Shaping a minibinder for a Rhodothermus marinus DNA polymerase beta domain protein

The target is the DNA polymerase beta domain region of a protein from Rhodothermus marinus. The site is a mostly helical surface, with hydrophobic side chains flanked by charged ones, and the binder is a helical minibinder of 67 residues. All complexes here are computer models, and every binding outcome is a prediction drawn from them, not a measurement.

Target sequence: MDPLLSDREALMARLRPVLEARPEVVFALLFGSVARGQATPLSDVDVGIYTEQPLDLPELGGLVNELEQVAGRPVDVVELREALEQWPALAYEAVAHGKLIFCRDEDRWVDFKCRTFLAYFDTEPLRRMMRDAFLERLKKGQLAERRYAGIPPSS

Starting binder sequence: MKYKDFLDGGLSKETFEQMLIVALKAMAKYDDREEIKQAIFDKLKEDYDEDLVLDFIDFVFDQAMPQ

Residues numbered up to 67 below belong to the binder, and all higher numbers belong to the target. At the start, the binder's second helix lies along target Lys113, Cys114, Phe117, Leu118, Phe121 and Asp122, while its first and fourth helices also reach Phe121. Each design is made from the best so far, the current lead, and compared with it.

1. The first design has asparagine in place of Lys13 and phenylalanine in place of Leu20, both in the second helix. Lys13 forms a salt bridge with target Asp122, and Leu20 rests against Cys114 and Leu118. Could you tell me whether these mutations tend to improve or spoil predicted binding? Result: They spoil it badly, and the starting binder remains the lead. The model finds no reliable placement. Asparagine cannot form the salt bridge, and a rigid ring may not fit the leucine's space, but the effects cannot be separated.

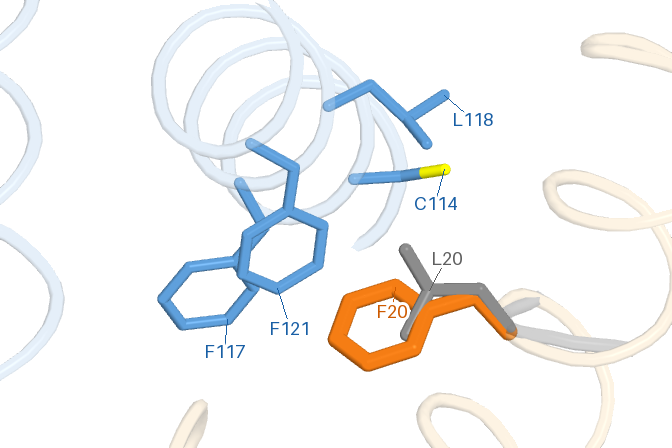
Phenylalanine in place of Leu20, overlaid on the earlier pose near Cys114, Phe117, Leu118 and Phe121, with the old side chain gray, the new one orange and target residues blue. Each close-up shows one of several predicted models, with close polar atoms joined by dashes; the text goes by what most predictions agree on, which may be fewer bonds.

2. Here we have valine in place of Leu20, valine in place of Ala28 and aspartate in place of Gln63. Leu20 meets Cys114 and Leu118, and Ala28 grazes Glu106. Gln63, in the fourth helix, lies against Phe121 and hydrogen-bonds to Tyr92 through its backbone. Does this strengthen or weaken the modelled complex? Result: It weakens it greatly, leaving no dependable pose. Valine may be too short at position 20, and aspartate may put a charge against Phe121.

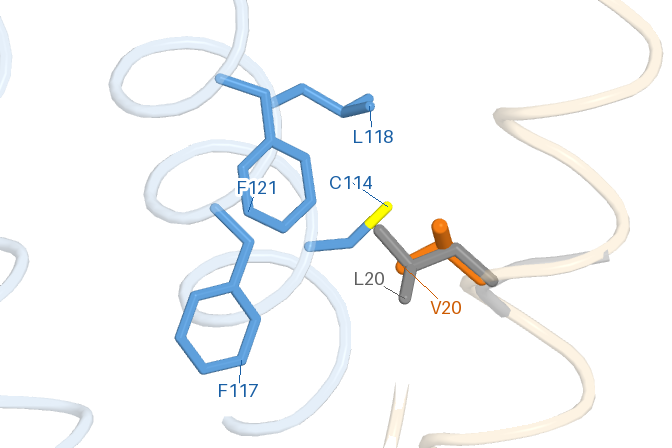
Valine in place of Leu20, overlaid on the earlier pose near Cys114, Phe117, Leu118 and Phe121.

3. This design has tyrosine in place of Lys4, in the first helix, and asparagine in place of Asp55, in the fourth. Neither old residue touches the target consistently. Is the variant expected to hold on as well as before? Result: Yes, and even better, so both mutations enter the current lead. Tyr4 lies against Asp122 and Pro125 and hydrogen-bonds to the side chain and backbone of Asp122. Asn55 makes no lasting contact, so the tyrosine, offering both a ring and a hydroxyl, is the likelier cause.

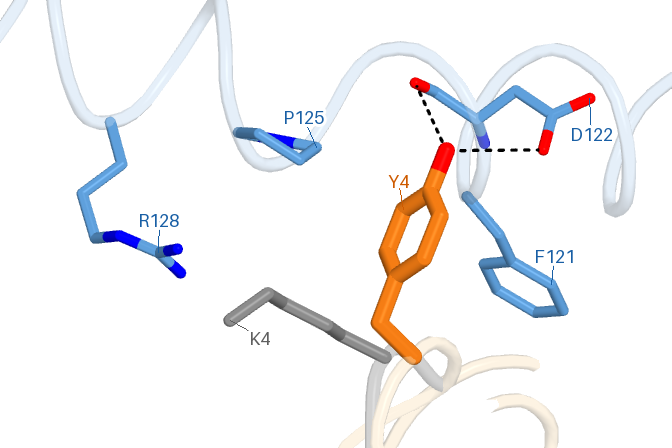
Tyrosine in place of Lys4, with target Phe121, Asp122, Pro125 and Arg128.

4. Next come phenylalanine in place of Tyr3 and lysine in place of Tyr4. Tyr3 touches Phe121 and Asp122, Tyr4 touches Asp122 and Pro125, and both hydrogen-bond to Asp122. Does predicted binding tend to improve or suffer? Result: It suffers, and the lead stands. Phe3 lies against Leu118 and Phe121, Lys4 has no stable partner, and binder Lys25 loses its contact with Val110. The lost hydrogen bonds to Asp122 probably explain the decline.

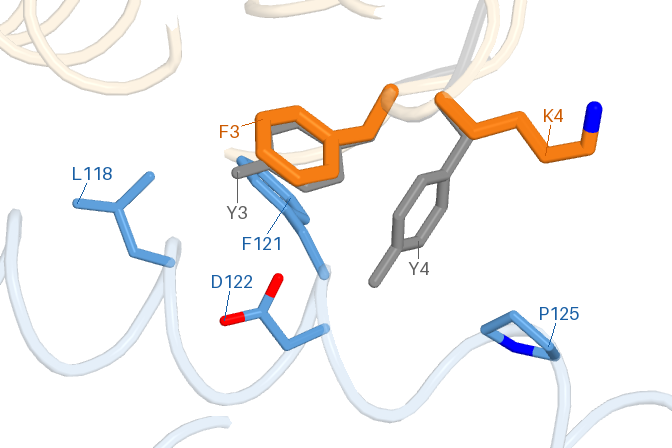
Phenylalanine in place of Tyr3 and lysine in place of Tyr4, with target Leu118, Phe121, Asp122 and Pro125.

5. Consider glycine in place of Lys2, arginine in place of Glu17 and arginine in place of Lys25. Lys2, in the opening loop, sits near the like-charged Arg128. In the second helix, Glu17 touches Cys114 and Leu118, and Lys25 touches Val110. Is the computed complex stronger or weaker? Result: Stronger, and all three mutations are carried forward. Gly2 makes no contact, Arg17 rests on Leu118, Arg25 keeps Val110, and binder Ala28 settles against Glu106. Relief of the repulsion from Arg128 may help, though no mutation is tested alone.

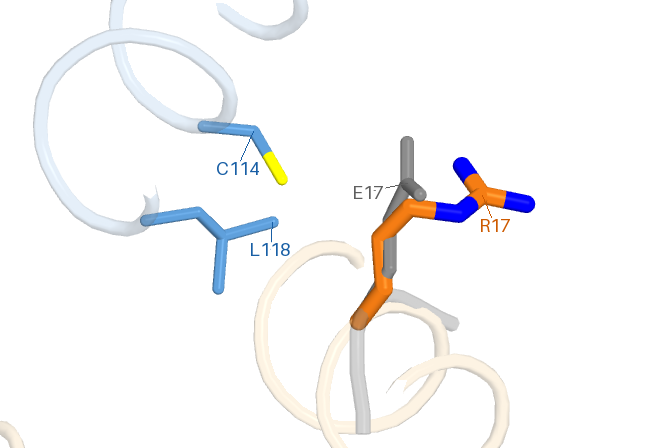
Arginine in place of Glu17, with target Cys114 and Leu118.

6. Farther along the second helix, this design has glutamine in place of Met27 and valine in place of Ala28. Met27 has no regular partner, and Ala28 touches Glu106. Does the variant still hold on as well in the model? Result: Yes, and far better, so it becomes the current lead. Gln27 hydrogen-bonds to Lys113, Val28 lies against Glu106, and binder Pro66 gains contact with Ala96. An amide suits a lysine's charged tip and valine offers more surface than alanine, so either or both may contribute.

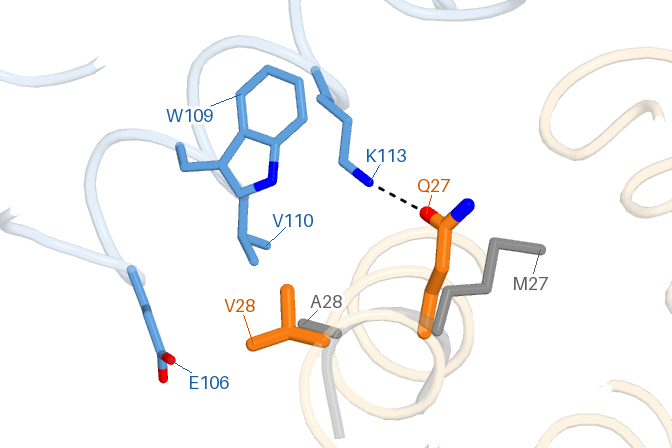
Valine in place of Ala28 and glutamine in place of Met27, with target Glu106, Trp109, Val110 and Lys113.

7. Now take phenylalanine in place of Leu20, which meets Cys114 and Leu118, and leucine in place of Arg25, which meets Val110. Could you say whether these tend to improve or spoil predicted binding? Result: They spoil it severely, with no trustworthy pose. Phe20 is shared with design 1, which suggests crowding by the ring, although Leu25 may also contribute.

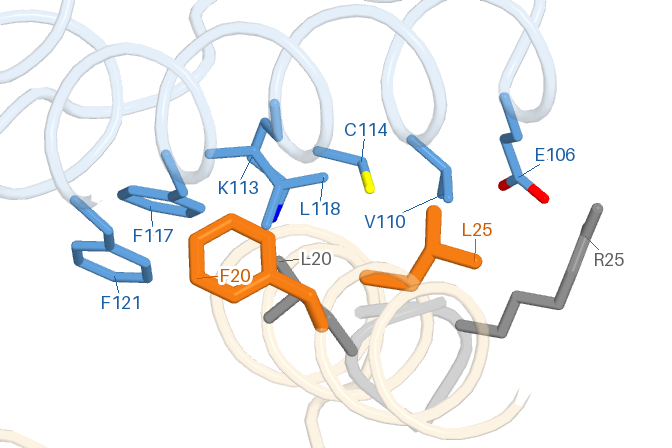
Phenylalanine in place of Leu20 and leucine in place of Arg25, overlaid on the earlier pose near Val110, Cys114 and Leu118.

8. This design has phenylalanine in place of Lys13, the salt-bridge partner of Asp122, and tyrosine in place of Phe59, which meets Phe121 from the fourth helix. Do they strengthen or weaken the modelled complex? Result: They do neither, and the lead is kept. Phe13 lies against Leu118, and Tyr59 keeps the contact with Phe121. The salt bridge seems dispensable here, perhaps because hydrophobic contact makes up for it.

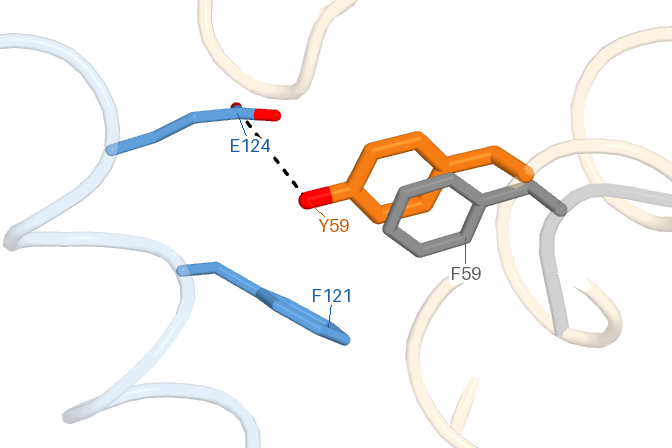
Tyrosine in place of Phe59, with target Phe121 and Glu124.

9. The mutations here are glutamate in place of Leu20 and valine in place of Gln63. Leu20 covers Cys114 and Leu118, while Gln63 touches Phe121 and bonds to Tyr92. Is the variant predicted to hold on as well as before? Result: No, far less well, and its position is uncertain. Burying a charge against hydrophobic residues is probably costly, and valine, branched near the backbone, may disturb the fourth helix.

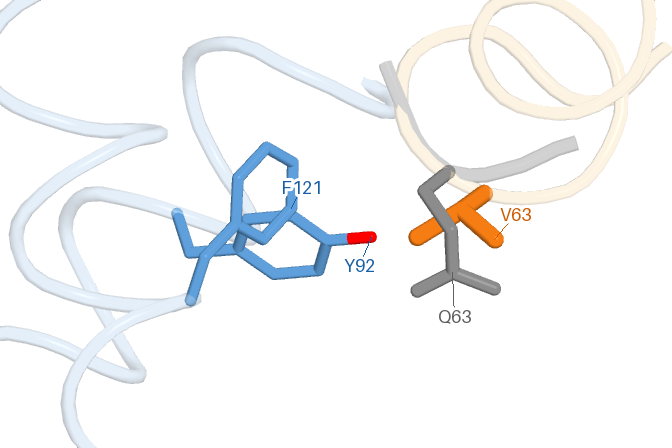
Valine in place of Gln63, overlaid on the earlier pose near Tyr92 and Phe121.

10. Suppose we put glutamate in place of Arg25, which touches Val110, and lysine in place of Phe59, which touches Phe121. Does expected binding tend to improve or suffer? Result: It suffers heavily, and the model cannot place the binder with confidence. Lysine removes ring-to-ring contact with Phe121, and glutamate brings negative charge toward a region containing Glu106 and Asp111. Either could be responsible.

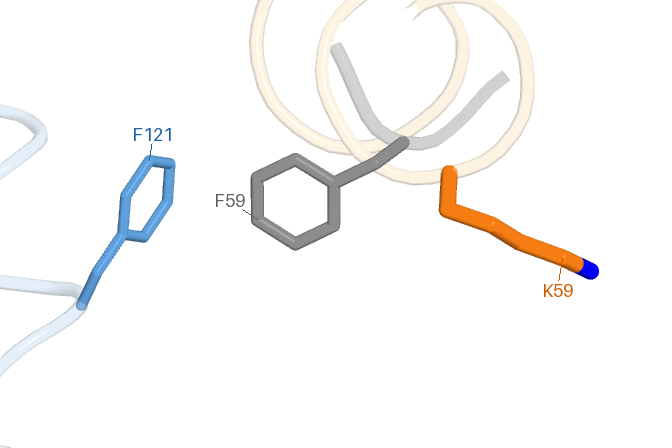
Lysine in place of Phe59, overlaid on the earlier pose near Phe121.

11. This design has glutamate in place of Tyr3, tryptophan in place of Phe16 and phenylalanine in place of Val28. Tyr3 and the second helix's Phe16 both meet Leu118 and Phe121, Tyr3 also meets Asp122, and Val28 meets Glu106. Is the computed complex strengthened or weakened? Result: It is greatly weakened, and the binder shifts. Phe28 reaches Glu106 and Trp109, but Glu3 loses touch and Trp16 only brushes Leu118. The links from Tyr4 to Pro125, Lys13 to Asp122 and Pro66 to Ala96 also go. Larger rings may pry the binder out of position, and glutamate is a poor neighbour for Asp122.

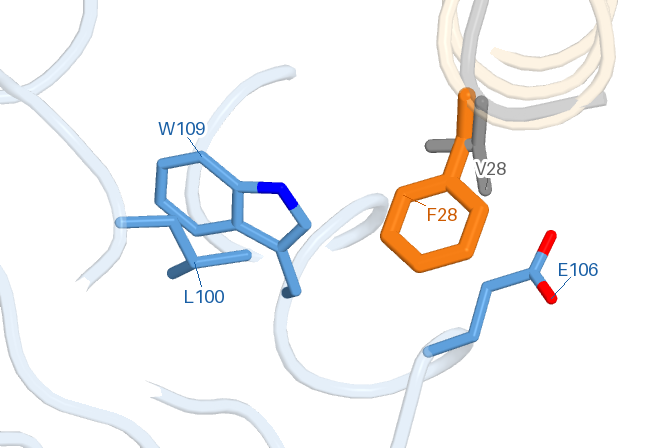
Phenylalanine in place of Val28, with the old binder overlaid on the new pose near Leu100, Glu106 and Trp109.

12. Here we have phenylalanine in place of Tyr4, phenylalanine in place of Lys13 and tyrosine in place of Phe59. Tyr4 hydrogen-bonds to Asp122 and touches Pro125, Lys13 pairs with Asp122, and Phe59 meets Phe121. Does the variant still hold on as well in the model? Result: No, far less well, with no reliable pose. It differs from design 8 only by the hydroxyl of Tyr4. That group's bonding to Asp122 therefore appears crucial, at least once the Lys13 salt bridge is gone.

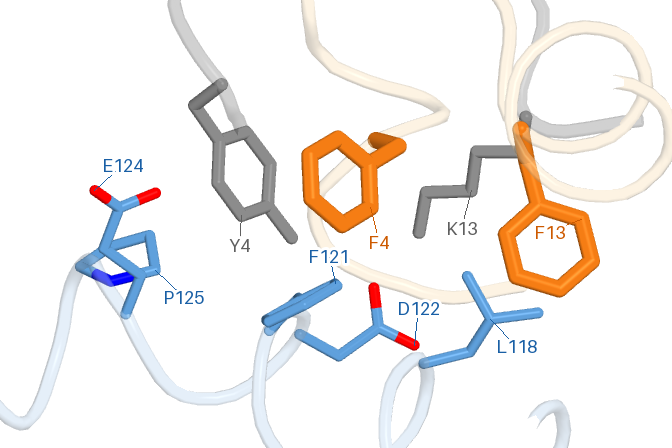
Phenylalanine in place of Tyr4 and of Lys13, overlaid on the earlier pose near Leu118, Phe121, Asp122 and Pro125.

13. Take lysine in place of Tyr3, which covers Leu118, Phe121 and Asp122, and methionine in place of Tyr4, which engages Asp122 and Pro125. Could you tell me whether these tend to improve or spoil predicted binding? Result: They spoil it badly. Neither new residue keeps hold of the target, and the binder moves. Binder Leu11 gains Arg127 and Phe16 trades Phe121 for Phe117, while Leu24 leaves Phe117 and the Lys13 salt bridge breaks. The tyrosines probably anchor this end of the interface.

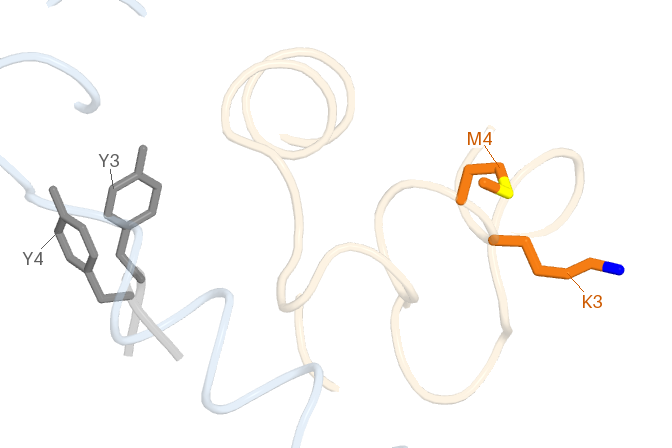
Methionine in place of Tyr4 and lysine in place of Tyr3, with the old binder overlaid on the new pose and no target residue near enough to draw.

14. This design has glutamate in place of Lys13, tyrosine in place of Phe59 and tryptophan in place of Gln67. Lys13 pairs with Asp122, Phe59 meets Phe121, and Gln67, at the chain's end, grazes Lys99. Do they strengthen or weaken the modelled complex? Result: They weaken it. Tyr59 keeps Phe121 and adds a hydrogen bond to Glu124, Trp67 finds no partner, and Glu13 sits near the like-charged Asp122. Since design 8 tolerates Tyr59 and an uncharged position 13, repulsion is the likeliest cause.

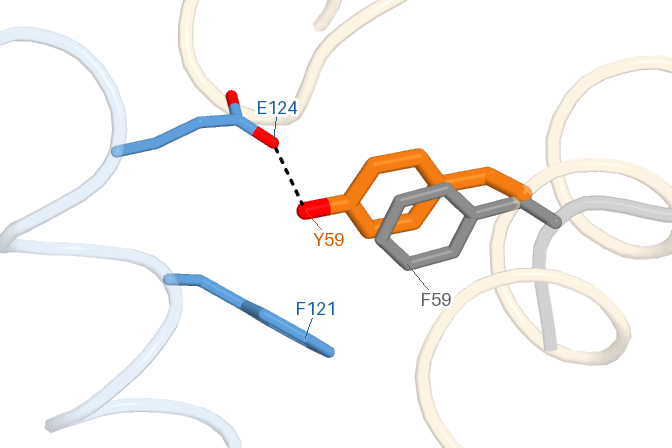
Tyrosine in place of Phe59, with target Phe121 and Glu124.

15. Next are alanine in place of Ile21, which meets Cys114 from the second helix, and leucine in place of Ala64, which meets Phe117 from the fourth. Is the variant expected to hold on as well as before? Result: No, far less well. Ala21 only skims Val110 and Cys114. Leu64 reaches Phe117 and Phe121, but Gln63 loses Tyr92 and Phe121, and the hydrogen bond to the Asp122 side chain passes from Tyr4 to Tyr3. Alanine may leave a gap while leucine crowds its neighbour.

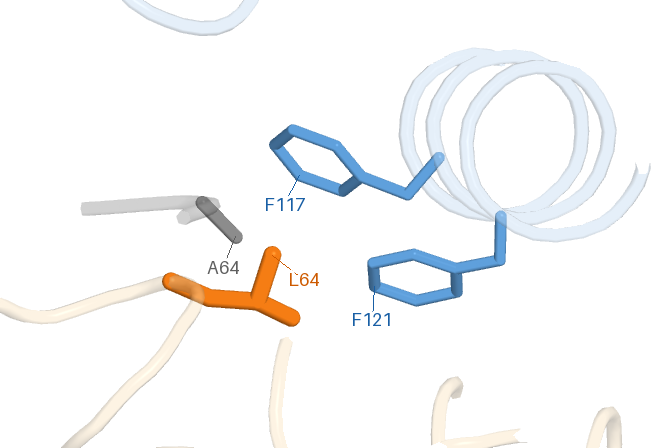
Leucine in place of Ala64, with target Phe117 and Phe121.

16. Consider histidine in place of Phe16, which lies against Leu118 and Phe121, and leucine in place of Gln27, which hydrogen-bonds to Lys113. Does predicted binding tend to improve or suffer? Result: It suffers greatly, and no convincing pose emerges. Histidine brings polarity to a hydrophobic patch, and leucine cannot hydrogen-bond to lysine, so both are plausible causes.

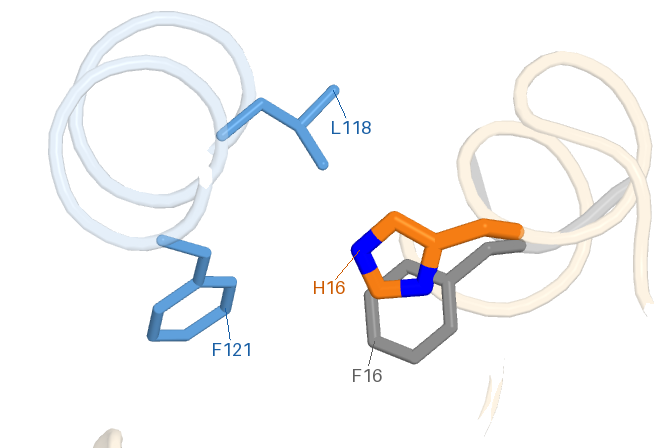
Histidine in place of Phe16, overlaid on the earlier pose near Leu118 and Phe121.

17. This design has tyrosine in place of Gly2, which has no target partner, and leucine in place of Tyr3, which covers Leu118, Phe121 and Asp122. Is the computed complex stronger or weaker? Result: Much weaker. Tyr2 adds no lasting contact, and Leu3 keeps only Phe121. A broad ring may be needed to span this patch, though losing the flexible glycine could also matter.

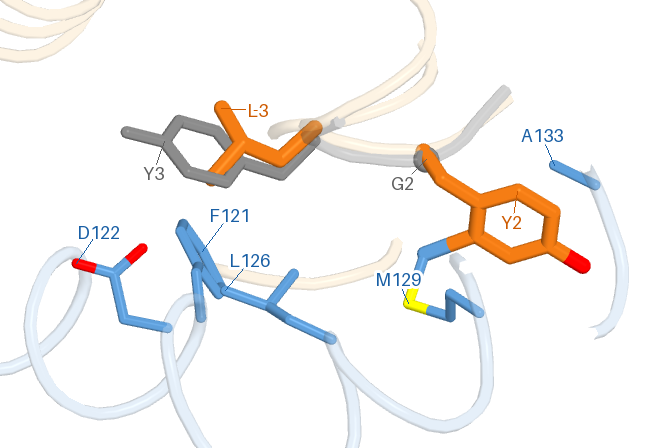
Leucine in place of Tyr3 and tyrosine in place of Gly2, with the old binder overlaid on the new pose near Phe121, Asp122, Leu126 and Met129.

18. Here we have isoleucine in place of Leu20, isoleucine in place of Gln27 and tryptophan in place of Gln67. Leu20 meets Cys114 and Leu118, Gln27 bonds to Lys113, and Gln67 grazes Lys99. Does the variant still hold on as well in the model? Result: No, far less well, and its placement is unreliable. Isoleucine matches leucine in size, so shape may matter at position 20, but losing the amide at 27 could equally explain the outcome.

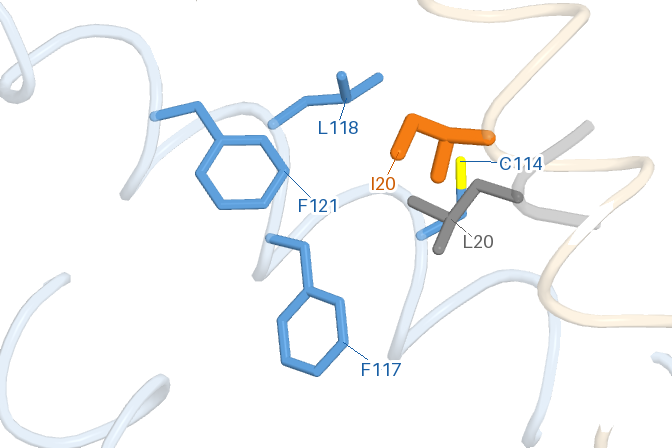
Isoleucine in place of Leu20, with target Cys114, Phe117, Leu118 and Phe121.

19. Take valine in place of Phe16, which touches Leu118 and Phe121, and glutamate in place of Arg17, which touches Leu118. Could you say whether these tend to improve or spoil predicted binding? Result: They spoil it. Glu17 still rests on Leu118, but Val16 falls out of contact and Tyr4 loses its bond to the Asp122 side chain. Valine is probably too short to stand in for the ring, though the charge reversal may contribute.

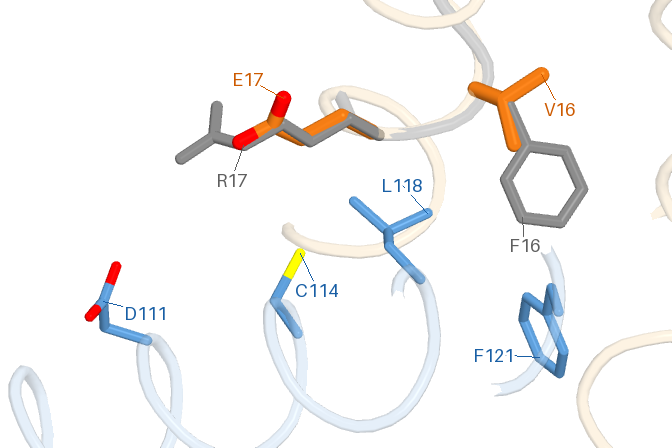
Glutamate in place of Arg17 and valine in place of Phe16, with target Asp111, Cys114, Leu118 and Phe121.

The best binder overall is design 6, which carries Gly2, Tyr4, Arg17, Arg25, Gln27, Val28 and Asn55. It is predicted to bind far better than the starting binder, and its interface is modelled with confidence.

Final binder sequence: MGYYDFLDGGLSKETFRQMLIVALRAQVKYDDREEIKQAIFDKLKEDYDEDLVLNFIDFVFDQAMPQ

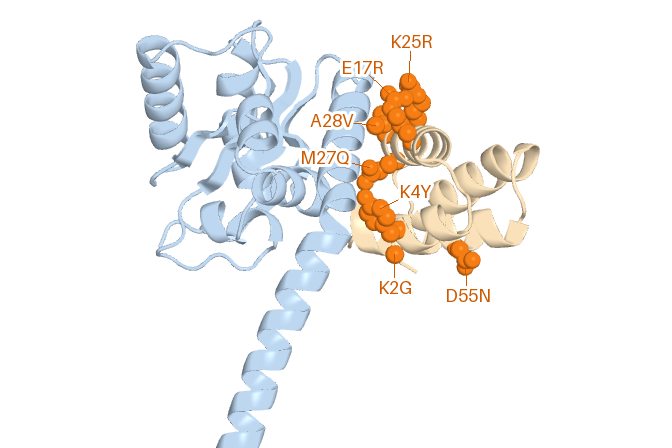
The whole final complex, with the target pale blue, the binder pale orange and side chains that differ from the start as orange spheres.

What does this target want from a binder? Because the mutations come in groups, most single-position preferences are inferences. The predictions favor close-fitting hydrophobic cover over target Cys114, Phe117, Leu118 and Phe121. The binder supplies it with rings at 3, 16 and 59, along with Leu20, Ile21, Leu24 and a small Ala64. Position 59 appears to accept phenylalanine or tyrosine, whereas every design that replaces Leu20 fares far worse.

At the edges, the predictions favor polar partners: Tyr4 with its hydroxyl at Asp122, Gln27 at Lys113, and Gln63 beside Tyr92 and Phe121. Lysine or phenylalanine can serve at 13, and the best design has arginines at 17 and 25 and valine at 28. The models advise against like charges near Asp122 or Arg128, charges buried in the hydrophobic patch, and side chains that crowd it or fall short of it.